# Variants of a nanobody designed against a DinB-like protein

The starting design is a 123-residue nanobody (VHH) directed at a DinB-like domain-containing protein from Chloroflexota.

Starting design: EVQLLESGGGEVQPGGSLRLSCAASGFTFSIYQMSWYRQAPGKQREWVSIILFTGTTYYAESVKGRFTISRDNAKNTLYLQMSSLRAEDTAVYYCARMPNPPSFSGPGRPPYWGQGTLVTVKP

Target: MRWSANGGAVKELSEYRLKLTNRLAQAAKEFRAACLAVKEPHTPLEDGWTVHQIAVHTRDVDKLVYGLRVHRTAQEENPEFPNFDGNAYLAENYDASESLKDLLDGFVENAEALVELLRALPAEAWSRLSRHTTLGNGLTLQSWVEKDLAHIEEHLETVRKQTRK

Computed backbone of the complex, before any changes:
């Protein structure tokens, strides 16, 4: 897209980032609501995972992976991130007795805190770079926000699809 | 390379018992949810039982009370103890490693299947 008005490109990008930020908070709330609506959160779904396990995984990855990467990319110069093995982490740390409501409340609180951080960032911070051992170089803070949202949306879709039928 | 090798199938009289085994290799067995499926001639593959990495078990209604799924993480082996066998239990039985949680894999990835072992319950 070629255009000459500097204010127009800044406005379009700013509006996209606002949409991204607002959707992140809303998607977290929708995920909480979808999980809490499930009658039997410990019964395995079609792929063998329970809603409780999906909720724990989604909360942990959001906090330990995407939230962490956004935070560090905002504060550090070109940080490097390792791979994260979500399956191994879940198996090593999973507690079936953890309250579903409490863990999802914490997930939403973490998402809202991340949204507050994002709203306070100057525009140039969204373009700050990072590196990842398998995803490569040149990964912007914005791309980590996009990946965080995509991860939440994917799990929301899984819960909605598999618990509707 | 991931491998699942079922054994223990055979012919049995109605009311008899069999124990199926599934030897797993090429992955960290203890962190996966594991299942048994079966496929009777001319029918679609159907779910029989699952054991979660926590040890919790679930069964299809048709086998509940007659079949017991178990795992031995030290031996990387999944088991299915079948008792009170009926003619309708005749099928090829498959060991399955259920998919990873979708941290990047996308929805609907199929289980990783073994080669199957035939169980025949004589009329």
């Amino acid at each position: 897209m070629r255009w000459s008005a500097n204010g127009g490109a800044v406005k379009e990008l700013s509006e996209y980032r606002l949409k991204l930020t607002n959707r992140l908070a809303q998607a977290a709330k929708e995920f909480r609501a979808a999980c809490l609506a499930v009658k039997e959160p410990h019964t395995p779904l079609e792929d063998g995972w329970t809603v409780h396990q999906i909720a724990v995984h989604t909360r942990d990855v959001d906090k330990l992976v995407y939230g962490l990467r956004v935070h560090r990319t905002a504060q550090e110069e070109n940080p490097e991130f390792p791979n994260f093995d979500g399956n191994a982490y879940l198996a090593e740390n999973y507690d079936a007795s953890e309250s579903l409501k409490d863990l999802l409340d914490g997930f939403v609180e973490n998402a809202e805190a991340l949204v507050e951080l994002l709203r306070a960032l100057p525009a140039e911070a969204w373009s700050r770079l990072s590196r990842h051992t398998t995803l490569g170089n040149g990964l912007t803070l914005q791309s980590w926000v996009e990946k965080d949202l995509a991860h939440i949306e994917e799990h929301l879709e899984t819960v909605r699809k598999q618990t509707r039928k | 390379e991931v491998q699942l090798l079922e054994s223990g199938g055979g012919e049995v009289q109605p009311g008899g018992s069999l124990r199926l085994s599934c030897a797993a290799s090429g992955f960290t067995f203890s962190i996966y949810q594991m299942s048994w499926y079966r496929q009777a001639p001319g029918k679609q593959r159907e779910w029989v039982s699952i054991i979660l990495f926590t040890g919790t078990t679930y069964y299809a209604e048709s086998v509940k009370g007659r079949f017991t799924i178990s795992r031995d993480n030290a031996k990387n082996t999944l088991y299915l103890q079948m008792s009170s066998l009926r003619a309708e239990d005749t099928a090829v039985y498959y060991c399955a490693r259920m998919p990873n949680p979708p941290s990047f894999s996308g929805p609907g990835r199929p289980p990783y299947w073994g080669q199957g072992t035939l169980v025949t319950v004589k009329p």

All structures and binding effects are computed, not measured. Numbering runs sequentially along each chain rather than following an antibody scheme.

The binder sits across the target's His42–Trp49 loop and neighbouring helices. CDR1 and CDR2 cover this loop and the target's Asn87–Tyr94 stretch, while CDR3 runs past target Trp49 toward His57 and His155.

## I50K and N100F

Binder Ile50 rests on target Pro44 and Gly48, and binder Asn100 on target Asn87. The predicted effect on affinity is strongly detrimental, and the starting design stays. The mutant has no reliable pose. A charge against the proline may be costly, but the two changes cannot be separated.

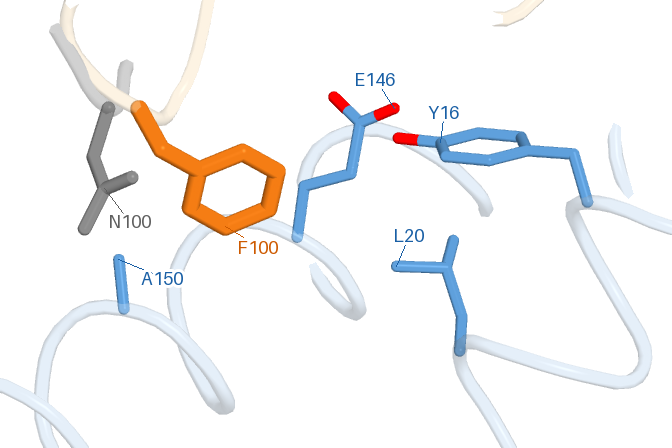
N100F near target Tyr16, Leu20 and Glu146, with the previous binder overlaid on the new pose (old side chain gray, new orange, target blue). Only one of the repeated predictions is pictured each time, with dashes for its possible hydrogen bonds; some don't hold up in repeat predictions, and the text doesn't count them.

## P102D and S103G

Binder Pro102 lies against target His155 and hydrogen-bonds to it through the backbone, while Ser103 grazes target His57 and His151. With these changes, predicted binding goes up, and both are carried forward. Asp102 hydrogen-bonds to target His57 and His151, plausibly because a carboxylate suits histidine donors. Gly103 makes no lasting contact but may help the loop bend. Binder Tyr58 loses its packing against target Thr43.

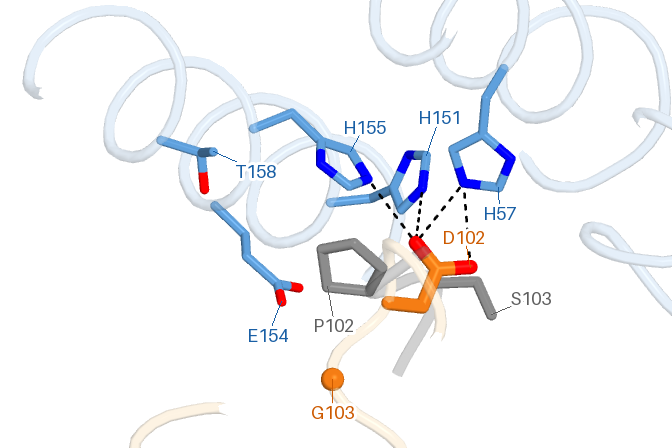
P102D and S103G beside target His57, His151 and His155.

## I31D and Q33N

Consider binder Ile31, which covers target Asn87, Ala88 and Ala91, and binder Gln33, which touches target Trp49 and hydrogen-bonds to target Gln53 and the Gly48 backbone. Changing both hurts predicted binding badly, and neither change is kept. No dependable pose emerges. Aspartate probably suits the alanine patch poorly, and asparagine may be too short to bridge both hydrogen-bond partners.

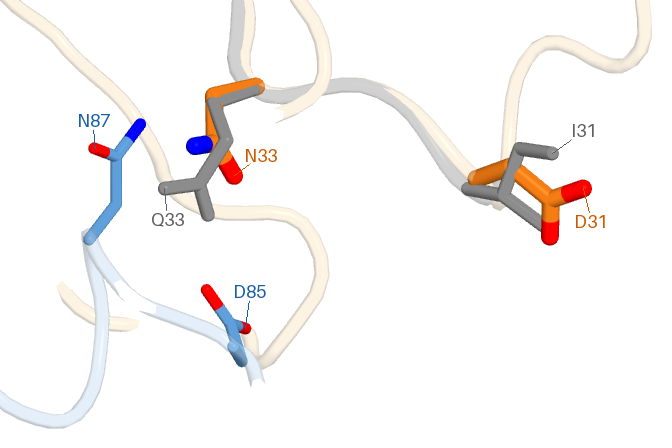
I31D and Q33N with target Asp85 and Asn87, the previous binder overlaid.

## Q33L and R109K

Binder Gln33 bridges target Gly48 and Gln53, whereas Arg109 only brushes target Asp47. Next to the best design so far, this mutant is predicted to bind far worse, and it is set aside. Its placement is uncertain. Leucine cannot make side-chain hydrogen bonds, a likelier cause than the conservative lysine change.

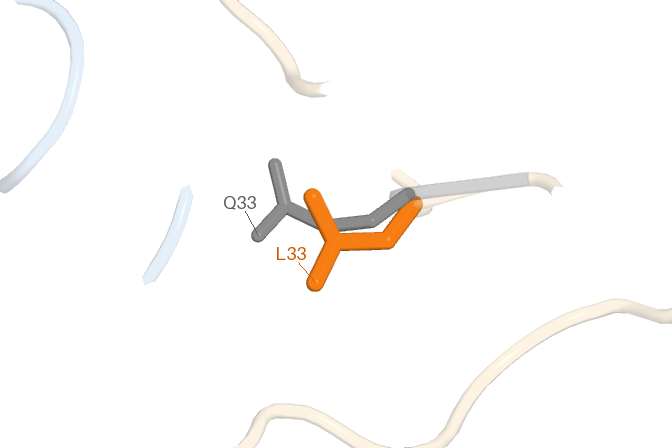
Q33L with the previous binder overlaid.

## P101M and D102Q

Binder Pro101 contacts target Trp49 and His57, and Asp102 hydrogen-bonds to target His57 and His151. The expected effect on affinity is strongly beneficial, and both changes are kept.

Met101 packs among target Trp49, Gln53, Ile54, His57 and His155 and makes a backbone hydrogen bond to target Asn87. Gln102 leans on His57 without the aspartate's hydrogen bonds, and binder Tyr58 regains target Thr43. The long, flexible methionine appears to fill a recess that proline only borders, although its contribution is not isolated.

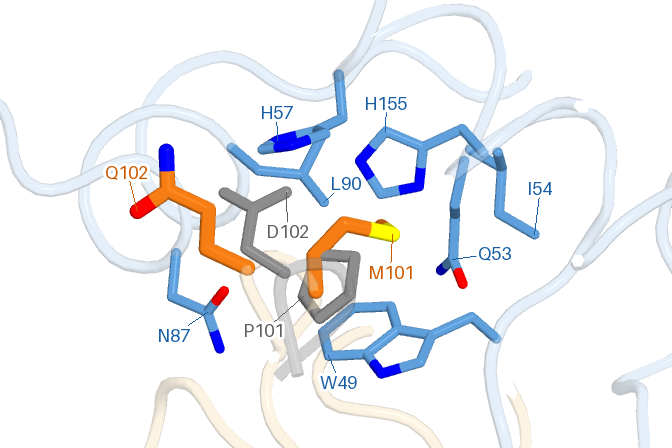
P101M and D102Q among target Trp49, Gln53, Ile54, His57 and His155.

## M98Y and M101T

Binder Met98 lies over target Asp47 and Gly48, and Met101 occupies the recess beside target Trp49. When both are replaced, computed binding drops sharply, so the methionines stay. The mutant cannot be placed reliably. Threonine may be too short for the recess, and tyrosine may crowd the target loop.

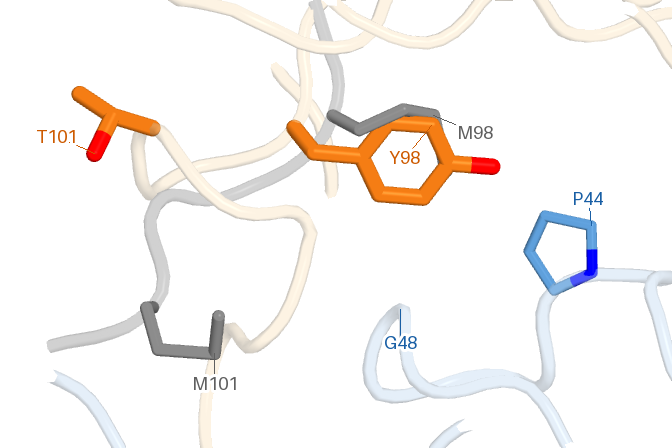
M98Y and M101T with target Pro44 and Gly48, the previous binder overlaid.

## Y58F and F104S

Next come binder Tyr58, which contacts target Thr43 and Pro44 and hydrogen-bonds to the His42 backbone, and binder Phe104, which skims target Glu154. The changes help predicted binding, and both are carried forward. Phe58 retains the packing without the hydrogen bond, and Ser104 has no persistent partner. These contacts do not explain the gain.

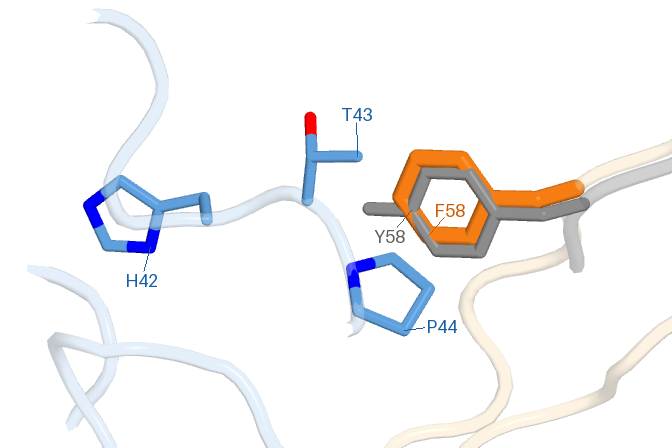
Y58F beside target His42, Thr43 and Pro44.

## Q33V and F58I

Binder Gln33 engages target Gly48, Trp49 and Gln53, while Phe58 covers target Thr43 and Pro44. Compared with the best design so far, the mutant is modelled as binding far worse and is dropped. It lacks a trustworthy pose. Valine's missing amide, the loss of a flat ring against proline, or both could be responsible.

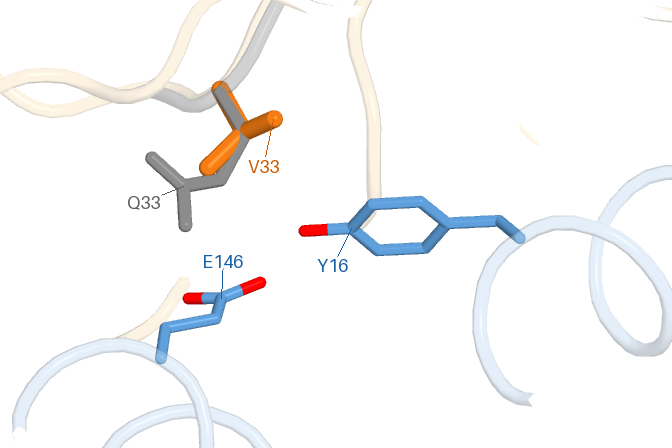
Q33V with target Tyr16 and Glu146, the previous binder overlaid.

## I31Y and Q33N

Binder Ile31 sits on target Asn87, Ala88 and Ala91, and Gln33 spans target Gly48, Trp49 and Gln53. The computed effect on affinity is detrimental, and neither change is retained.

Tyr31 keeps the alanine contacts and trades target Asn87 for Glu92, to which it hydrogen-bonds. Binder Phe53 gains contact with target Gln53, but Asn33 holds only the Gly48 backbone bond. The shorter amide probably loses more than these additions supply.

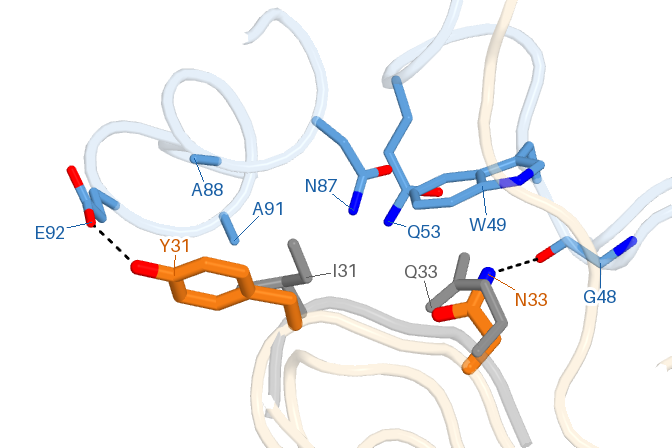
I31Y and Q33N with target Gly48, Trp49, Gln53, Ala91 and Glu92.

## Q102R and S104W

In the best design so far, neither binder Gln102 nor Ser104 touches the target consistently. With these changes, predicted binding falls steeply, and the mutant is discarded. No credible pose is available to explain this. Two bulky side chains might disturb the loop that presents binder Met101.

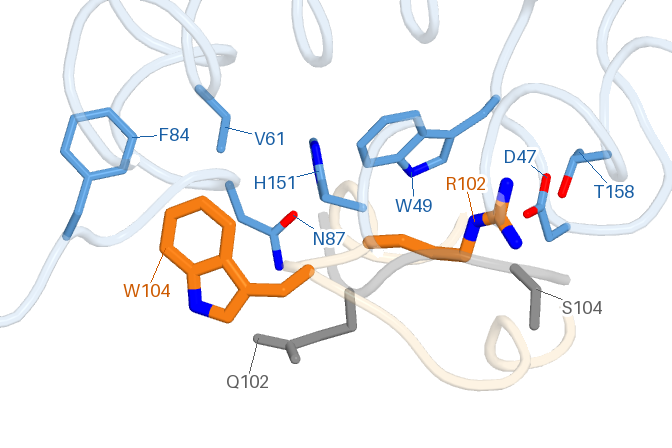
Q102R and S104W with target Trp49, Phe84, Asn87 and His151, the previous binder overlaid.

## F53Y and F58Y

Take binder Phe53, set among target Trp49, Leu90, Ala91 and Tyr94, and binder Phe58, on target Thr43 and Pro44. Adding a hydroxyl to each greatly hurts predicted binding, so both phenylalanines remain. The resulting pose is doubtful. Because earlier designs accommodate Tyr58, suspicion falls mainly on the Tyr53 hydroxyl in a largely nonpolar site.

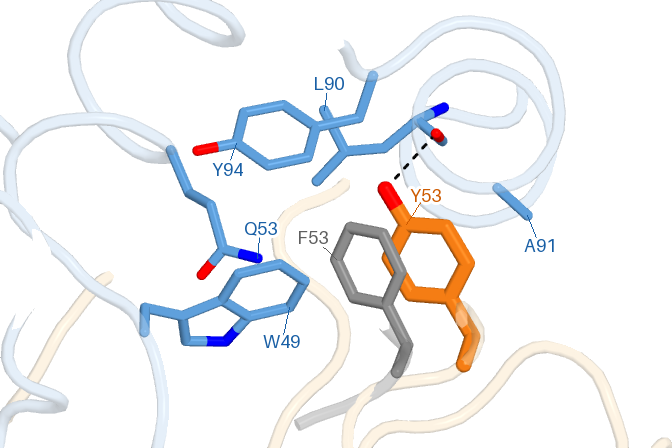
F53Y with target Trp49, Leu90, Ala91 and Tyr94.

## M101A and Q102D

Binder Met101 contacts target Trp49, Gln53, Ile54, His57 and His155, while Gln102 has no stable partner. Against the best design so far, the mutant is expected to bind far worse and is not kept.

Ala101 retains only target Trp49 and the backbone bond to Asn87, and Asp102 makes glancing contacts. Binder Gln33 and Phe53 also lose Trp49, and binder Leu52 loses target Pro44. Since Asp102 appears in an earlier favorable mutant, the emptied recess is the likelier cause.

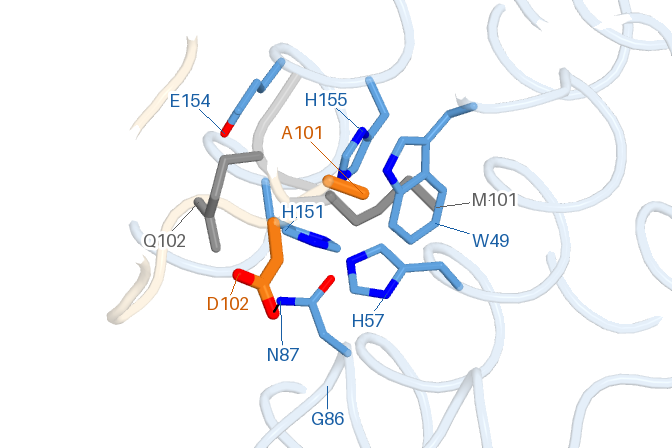
M101A and Q102D with target Trp49, His57, Asn87 and His155.

## Q33L and G103R

Binder Gln33 hydrogen-bonds to target Gly48 and Gln53, and binder Gly103 makes no regular contact. The modelled effect on affinity is severely detrimental, and both changes are dropped. The pose is unresolved, as in the other Q33L mutant, which suggests the lost amide matters, though arginine could also distort CDR3.

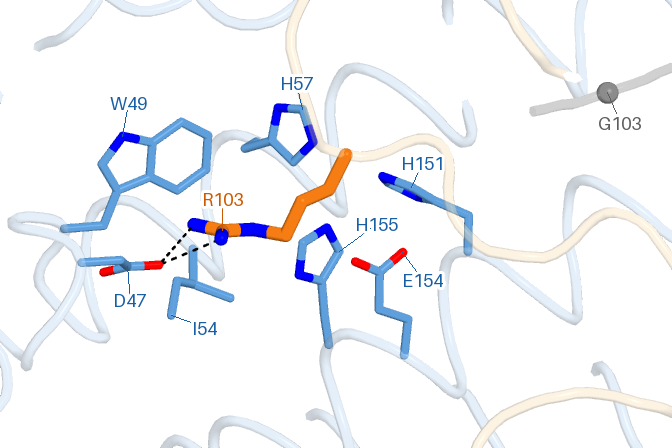
G103R with target Trp49, His57, His151 and Glu154, the previous binder overlaid.

## F53N and G103A

Binder Phe53 nestles against target Trp49, Leu90, Ala91 and Tyr94, whereas binder Gly103 is largely free of the target. Once both are changed, expected binding goes far down, and neither change is adopted. The model gives no firm placement. A small polar amide probably cannot replace the ring's hydrophobic surface.

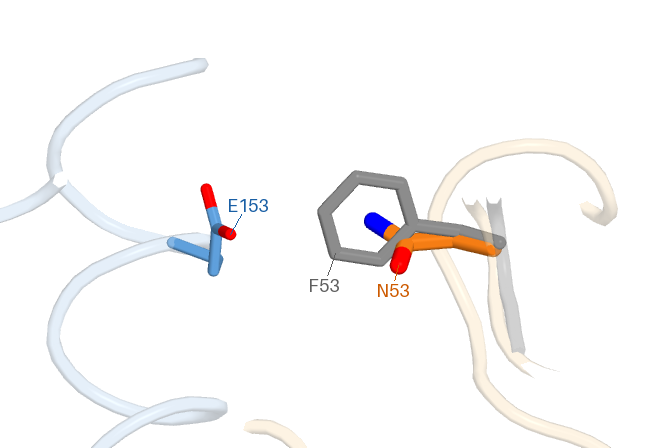
F53N with target Glu153, the previous binder overlaid.

## F53G and S105D

Here the changes fall on binder Phe53, between target Trp49 and Tyr94, and binder Ser105, which lacks a steady contact. They hurt computed binding severely and are not retained. No convincing pose results. Glycine would leave the aromatic site empty, although a cost from the added charge cannot be excluded.

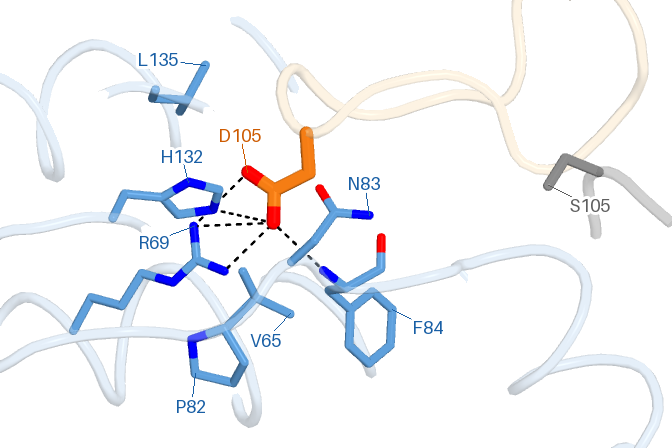
S105D with target Arg69, Asn83, Phe84 and His132, the previous binder overlaid.

## L52D and S104T

Binder Leu52 rests on target Pro44, and binder Ser104 has no consistent partner. Relative to the best design so far, the mutant is predicted to bind far worse and is set aside.

Asp52 hydrogen-bonds to target Gln53, Thr104 makes backbone hydrogen bonds to target Glu154 and Thr158, and binder Phe58 loses target Thr43. The new bonds apparently do not repay the lost nonpolar packing and the cost of stripping water from a carboxylate.

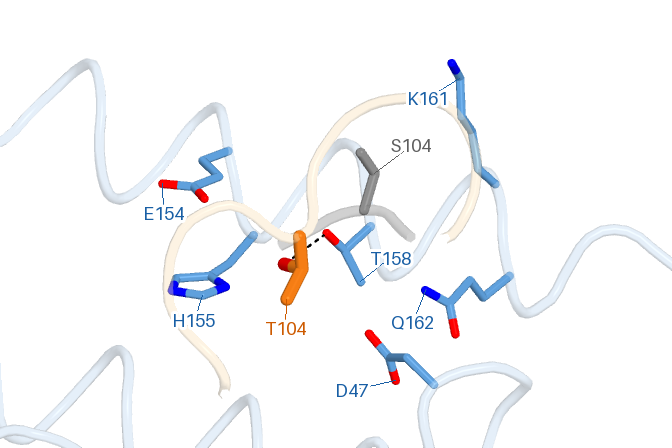
S104T with target Glu154, His155 and Thr158.

## Y58F, P101M, P102Q, S103G and F104S together

The best design overall carries these five changes. Its modelled interface is confident, and it is predicted to bind far better than the start.

Final design: EVQLLESGGGEVQPGGSLRLSCAASGFTFSIYQMSWYRQAPGKQREWVSIILFTGTTFYAESVKGRFTISRDNAKNTLYLQMSSLRAEDTAVYYCARMPNMQGSSGPGRPPYWGQGTLVTVKP

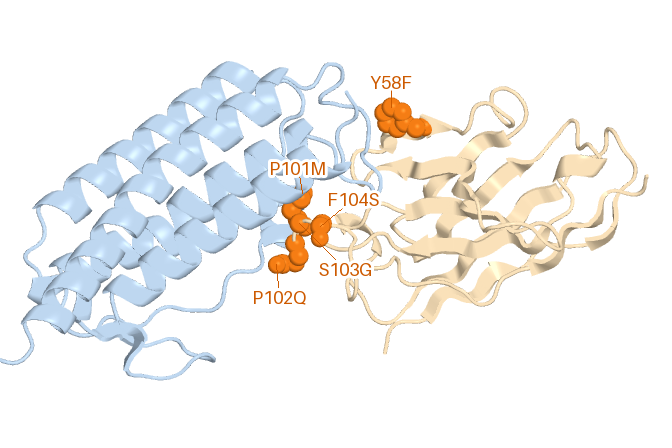
The final complex, with the target pale blue, the binder pale orange and side chains that differ from the start as orange spheres.

The predictions favor a binder that surrounds target Trp49. Three binder positions appear central: a long, flexible, nonpolar methionine at 101 reaching toward target Ile54 and His57, an unsubstituted phenyl ring at 53 against target Leu90 and Tyr94, and a glutamine at 33 long enough to bond to both the target's Gly48 backbone and Gln53. Because every mutant pairs two changes, these assignments are inferences.

Around this core, the favored design keeps nonpolar Ile50, Leu52 and Phe58 over target Pro44, Ile31 on the target's alanine patch, and Met98 and Pro99 beside target Asp47, with small residues at binder positions 103 and 104. The predictions argue against shortening binder residues 33 or 101, removing or hydroxylating the ring at 53, putting charges at 31, 50 or 52, and loading 102–104 with arginine or tryptophan. They favor preserving close nonpolar packing over trading it for extra hydrogen bonds.